Scientist: The target is a DUF488 domain-containing protein from Bdellovibrionota: MLRQGSVSDLITDRVNREKGYVVITMRRYPRFVRRELRDEYLSTMSPDSKLHESWLSAKRRHHDHNGAFSRVHYENRFTVSPEGWADLERLCRLAKRKTVYLVCQCRVGDRCHREMLLMLAREIFNTPAEEPKNDYPDFKKRIPGFRRSISRQLPRSA

The starting minibinder is: SQVMVDFVFNFQDFFEGVEEDQLVPKEKFIALLKEVRKRSGSDELYRKMKKAADKHAAKNGGYLTYDDIIQTHFEVMDIQKAWFASQ

A model of the two together, with the target as the first chain:
């Protein structure tokens, strides 16, 4: 099953590292996370630099994590590279037989790309995944388009 | 502990603006810790962080390097986890 966590959950042992497979999904490796705390680091499922920098700038200016997410139209701009789709599909196959934690900097409960990856896992790869804490209505509208695009690119019959 | 989770989160959020080659005056670092304390509600973690930072800064003429800040965080978290494990 895919689950979510924050870097702060990981550092404070709130993530079950003994039974779970821990994947850090961030553009850059987090500064305070010892490498022994995770099984993988992947930047391929993270927002591109332009979106990430836009969101950070808005967050700093307005002191509002979720408001910044809306202001930069994050749901309409977030996408997954071909390499990111391959990594997500692989993690979804693993999640059918063990717990996989997707970990990023954002708190569980804040809007983030981690929750949109959970939606893609559920809707495109039919993978057991933790339900997002937030609604992503604009991103949800894009999922049929992702499904069509991926079926043209992925190997035959899954 | 949720207080520990909140402290770690807010500390990392404030530290995000510090570059690897930046020397941080101890007073600036303590000001950041006071903001972390306000948001997390942990006087105990604040005092432990300040104590460790004071020791590191004393070695560098009142300044903290990037590595000093990382080591301060690891030292306090290791102490805190060991204490909880012993309960």
């Amino acid at each position: 099953m895919l689950r979510q966590g924050s870097v702060s959950d990981l550092i404070t042992d709130r993530v079950n590292r003994e039974k779970g497979y821990v994947v850090i999904t961030m553009r850059r490796y987090p500064r305070f996370v010892r490498r022994e705390l995770r099984d993988e680091y992947l930047s391929t499922m993270s927002p591109d630099s332009k979106l990430h920098e836009s969101w950070l700038s808005a967050k700093r200016r307005h002191h509002d994590h979720n408001g910044a997410f809306s202001r930069v139209h994050y749901e309409n701009r977030f996408t997954v590279s071909p390499e990111g789709w391959a990594d997500l599909e692989r993690l979804c196959r693993l999640a059918k037989r063990k717990t996989v934690y997707l970990v990023c900097q954002c708190r569980v409960g804040d809007r983030c790309h981690r929750e949109m990856l959970l939606m893609l896992a559920r809707e495109i790869f039919n993978t057991p995944a933790e339900e997002p804490k937030n609604d992503y209505p604009d991103f949800k509208k894009r999922i049929p388009g992702f499904r069509r695009s991926i079926s043209r690119q992925l190997p035959r019959s899954a | 502990s949720q207080v520990m989770v909140d402290f770690v989160f807010n500390f990392q959020d404030f530290f995000e603006g510090v570059e690897e080659d930046q020397l941080v005056p101890k007073e600036k670092f303590i000001a950041l810790l006071k903001e972390v304390r306000k948001r997390s509600g942990s006087d105990e973690l604040y005092r432990k962080m300040k104590k460790a930072a004071d020791k590191h800064a004393a070695k560098n003429g009142g300044y903290l390097t990037y590595d000093d800040i990382i080591q301060t965080h690891f030292e306090v978290m290791d102490i805190q986890k060991a204490w909880f494990a012993s309960q």

Colleague: Every structure and binding outcome here is a model's prediction, not a measurement.

Scientist: Does predicted binding rise with Val5Thr in the binder's first helix and His73Phe in its fourth?

Colleague: Yes, it rises, making this the incumbent. Val5 packs against target Thr12 and Arg14, whereas threonine hydrogen-bonds to both. Phe73 keeps histidine's contact with target Phe32 and also reaches Ile11, plausibly suiting those hydrophobic neighbors better. Either substitution could be responsible.

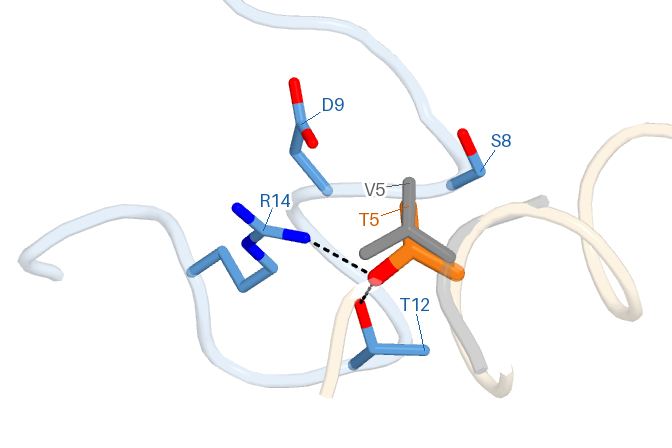
Val5Thr beside target Ser8, Asp9, Thr12 and Arg14, with the old side chain gray, the new one orange and target residues blue. Here and below, any dashes link polar atoms that lie close in one sampled model; some don't hold up in repeat predictions, and the text doesn't count them.

Scientist: True or false: Phe11Leu in helix one, with Ile69Leu in helix four, strengthens predicted binding.

Colleague: False; it weakens. Both original side chains rest on target Phe32. Leu11 has no stable contact and Leu69 only grazes the ring, suggesting that shape matters as well as hydrophobicity.

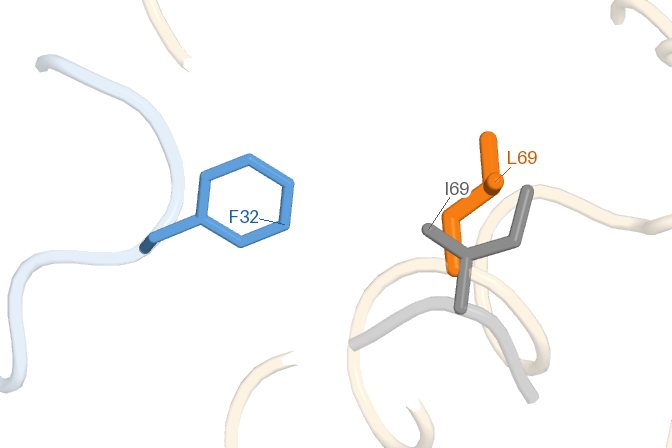
Ile69Leu near target Phe32.

Scientist: Is binding gained or reduced with Asp13Asn in helix one and Phe73Met?

Colleague: Sharply reduced, in the prediction. Neutral asparagine gives up the salt bridge to target Lys59, while methionine keeps target Phe32 but loses Ile11. Either loss could matter.

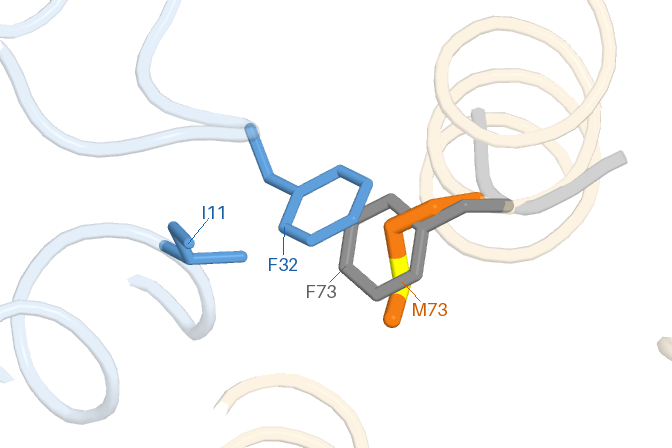
Phe73Met near target Ile11 and Phe32.

Scientist: Would you label Phe73Trp alone beneficial, detrimental or neutral?

Colleague: Detrimental to predicted binding. Tryptophan keeps both target contacts and adds a hydrogen bond to Phe32's backbone, but binder Lys81 loses its salt bridge to target Asp13. Perhaps the larger ring displaces the helix.

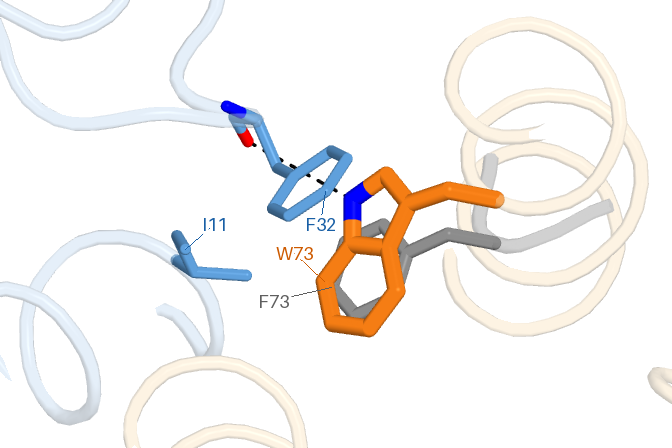
Phe73Trp near target Ile11 and Phe32.

Scientist: Can I order Val8Phe in helix one, with Tyr66His in helix four, without worrying about losing binding?

Colleague: No, binding is predicted to drop. Val8 nestles against target Ser8, Ile11 and Thr12; phenylalanine, possibly too bulky, only skims the latter two. His66 still touches target Arg31 but loses tyrosine's hydrogen bond to it.

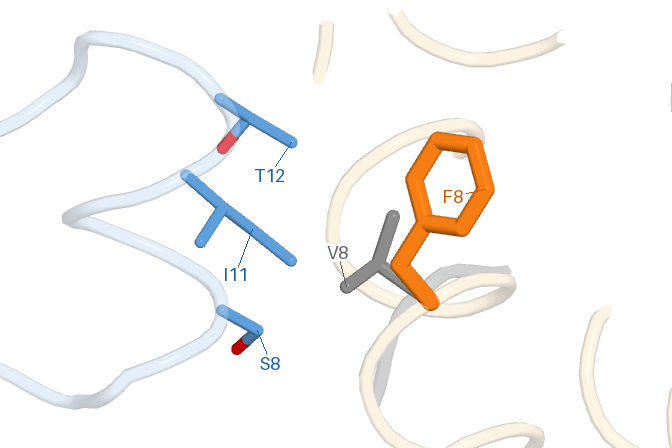
Val8Phe near target Ser8, Ile11 and Thr12.

Scientist: Does binding rise after Gln2Lys in helix one and Phe74Tyr in helix four?

Colleague: No, the prediction stays about flat, so the incumbent stands. Lys2 gives up glutamine's hydrogen bond to target Arg14. Tyr74 lies against target Phe32 and Arg34 as phenylalanine does, its hydroxyl finding no partner.

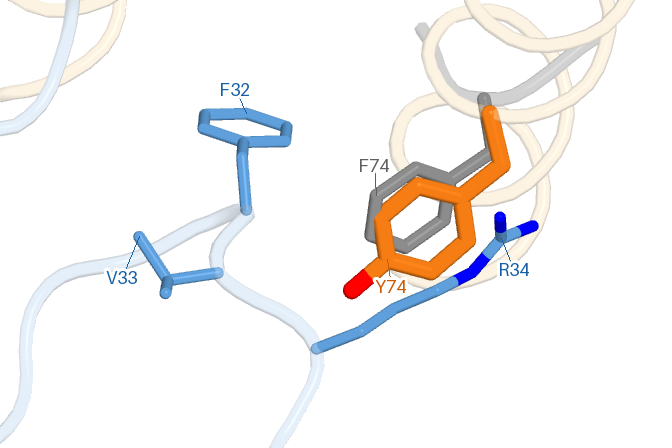
Phe74Tyr near target Phe32, Val33 and Arg34.

Scientist: True or false: Asn10Ser in helix one, with Phe74Thr, strengthens binding.

Colleague: False; predicted binding gets much weaker. Position 10 only brushes target Arg107 either way. Small Thr74 keeps target Arg34 but loses Phe32, making the missing ring the likelier cause.

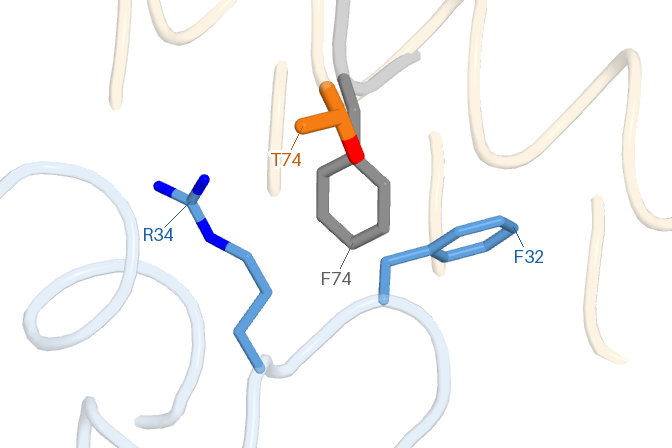
Phe74Thr near target Phe32 and Arg34.

Scientist: Is binding gained or reduced with Phe74Trp alone?

Colleague: Gained, by prediction, and this becomes the incumbent. Tryptophan retains target Phe32 and Arg34, extends to Ile11 and Leu37, and hydrogen-bonds to Phe32's backbone. Its broad ring and NH donor seem well matched to this patch.

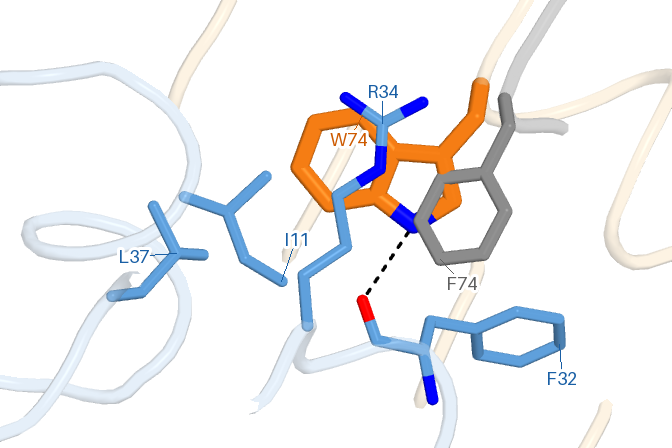
Phe74Trp among target Ile11, Phe32, Arg34 and Leu37.

Scientist: Choose a label for Phe9Tyr in helix one with Asp78Glu in helix four: beneficial, detrimental or neutral.

Colleague: Neutral in the model, so neither is kept. Either ring at 9 lies against target Arg107, and either acid at 78 pairs with target Arg34.

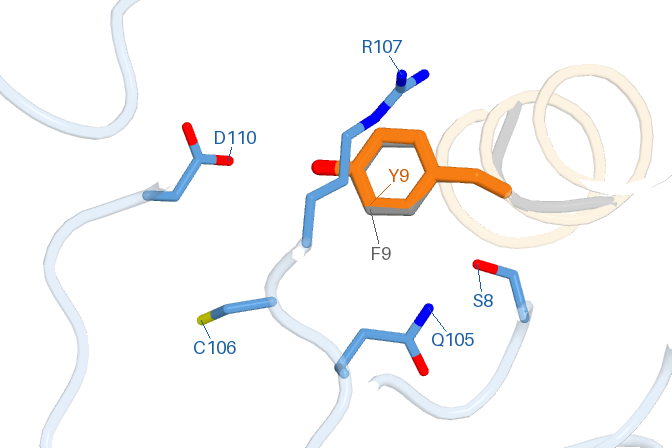
Phe9Tyr near target Ser8, Gln105, Cys106, Arg107 and Asp110.

Scientist: Can I order Trp74Leu without losing binding?

Colleague: No, expect a steep drop. Of tryptophan's target contacts, leucine keeps only Arg34, and binder Lys81 loses its salt bridge to target Asp13. Hydrophobicity alone apparently cannot replace a large ring here.

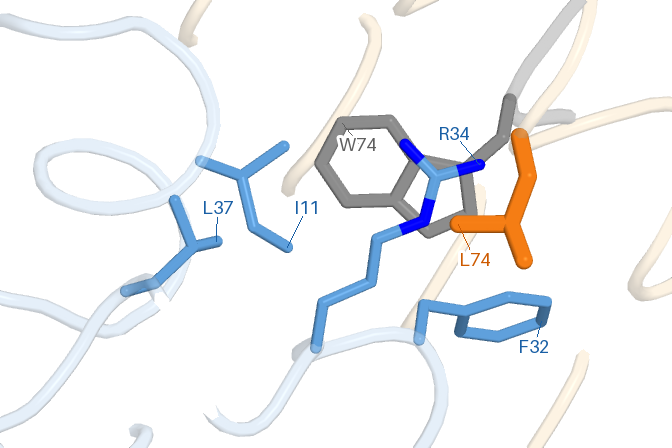
Trp74Leu near target Ile11, Phe32, Arg34 and Leu37.

Scientist: Does binding rise with Phe11Gln and, in helix four, Ile70Val?

Colleague: No, predicted binding falls heavily. Both original residues contact target Phe32, and making one polar and the other smaller may undo that hydrophobic cluster. The model cannot place this variant reliably, so its contacts are unknown.

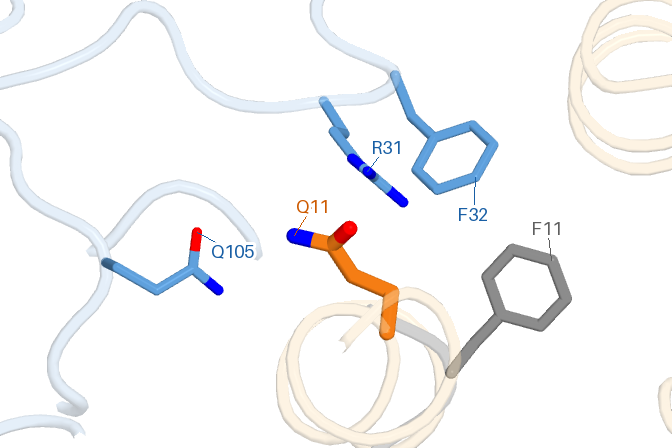
Phe11Gln laid onto the incumbent's pose, near target Arg31, Phe32 and Gln105.

Scientist: True or false: Val18Ile, in the loop after helix one, with Asp78Pro strengthens binding.

Colleague: False; it is predicted to be far weaker. Residue 18 keeps its backbone hydrogen bond to target Arg31. Pro78 forfeits the salt bridge to target Arg34 and may distort helix four, since binder Trp74 also loses target Ile11 and Leu37.

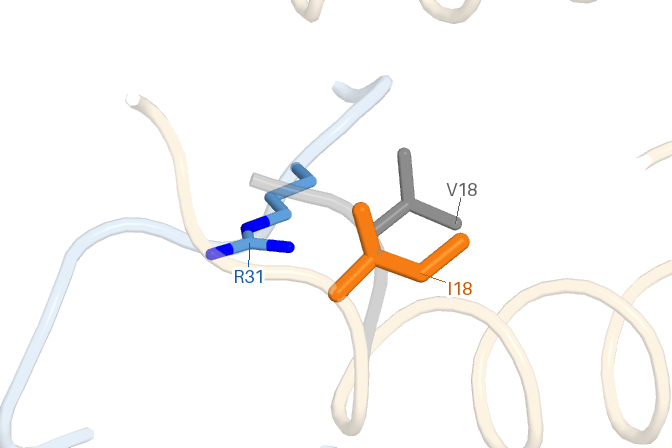
Val18Ile near target Arg31.

Scientist: Is binding gained or reduced with Thr5Val, Glu19Pro in that loop, and Met77Ile in helix four?

Colleague: The model has it gained, and all three enter the incumbent. Val5 gives up the hydrogen bond to target Thr12 but packs against Ser8, Thr12 and Arg14, so the hydroxyl seems dispensable. Ile77 touches target Ile11 less than methionine does. Position 19 stays marginal, but binder Glu20 gains a salt bridge to target Arg31, perhaps because proline stiffens the loop. The credit cannot be divided.

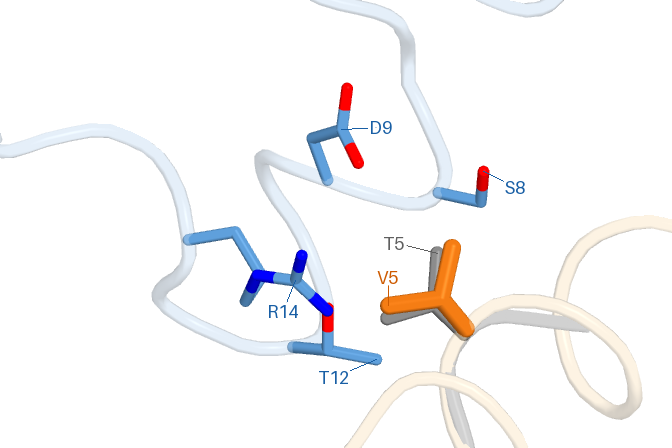
Thr5Val near target Ser8, Asp9, Thr12 and Arg14.

Scientist: Beneficial, detrimental or neutral: Leu33Phe in helix two with Tyr46Phe in helix three?

Colleague: Beneficial to predicted binding, giving a new incumbent. Neither position holds a steady target contact before or after, so direct contacts don't explain it. Altered packing within the binder may shift helix one, where Phe9 gains target Ser6 and Ser8, although Gln12 loses hydrogen bonds.

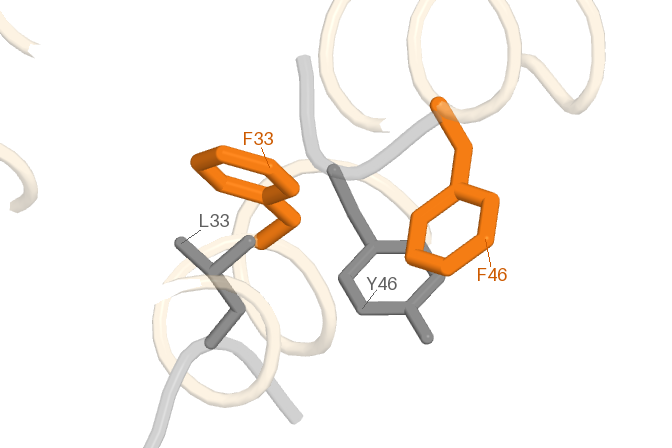
Leu33Phe and Tyr46Phe, with the old binder laid onto the new pose and no target residue close enough to draw.

Scientist: Can I safely order Ser1Thr at the N-terminus, with Val5Tyr and Val8Asn?

Colleague: No, predicted binding drops sharply. Position 1 stays peripheral. Tyr5 leaves target Thr12 and hydrogen-bonds to Ser6, while Asn8 adds a hydrogen bond to target Ser8. Binder Phe9, however, loses both serines. The new polar contacts may not repay disturbing the valines' close fit.

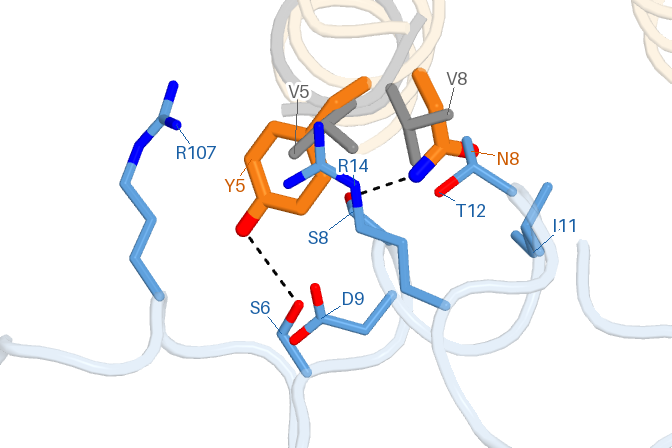
Val5Tyr and Val8Asn near target Ser6, Ser8, Asp9, Ile11, Thr12, Arg14 and Arg107.

Scientist: Does binding rise after Asp67Pro and Ile70Phe, both in helix four?

Colleague: No, it falls in the prediction. Proline loses aspartate's faint contact with target Arg31 and may strain the helix. Phe70 keeps target Phe32 but trades Arg31 for Arg34, and binder Gln12 loses target Phe32 and Gln105.

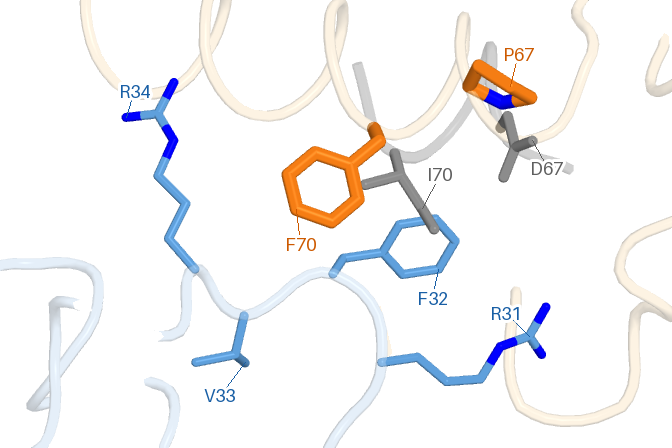
Ile70Phe and Asp67Pro near target Arg31, Phe32, Val33 and Arg34.

Scientist: Which design is best overall?

Colleague: The incumbent carrying Glu19Pro, Leu33Phe, Tyr46Phe, His73Phe, Phe74Trp and Met77Ile. Its interface is confidently modelled, and it is predicted to bind far better than the start: SQVMVDFVFNFQDFFEGVPEDQLVPKEKFIALFKEVRKRSGSDELFRKMKKAADKHAAKNGGYLTYDDIIQTFWEVIDIQKAWFASQ

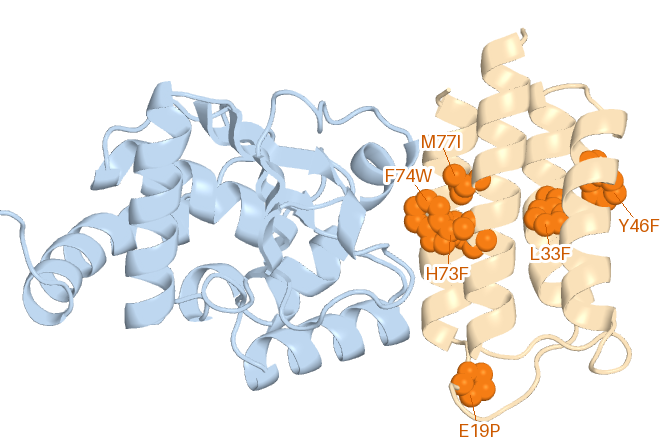
The final complex, with the target pale blue, the binder pale orange and side chains that differ from the start as orange spheres.

Scientist: What does this target want from a binder?

Colleague: The predictions favor hydrophobic cover for target Phe32 and Ile11, supplied by binder Phe11, Phe15, Ile70, Phe73, Trp74 and Ile77. The clearest preferences are tryptophan at 74 and phenylalanine over tryptophan at 73. Along helix one, they favor compact side chains at 5 and 8, and a ring at 9 against target Arg107. Around the edge, the best design pairs binder Asp6, Glu16, Glu20 and Lys81 with target Arg107, Arg60, Arg31 and Asp13 respectively, though none is tested alone.

They disfavor losing the ring at 74 and, judging from combined substitutions, shrinking the side chains around target Phe32, enlarging 5 or 8, or putting proline in helix four. Extra hydrogen bonds alone are no guarantee of better predicted binding.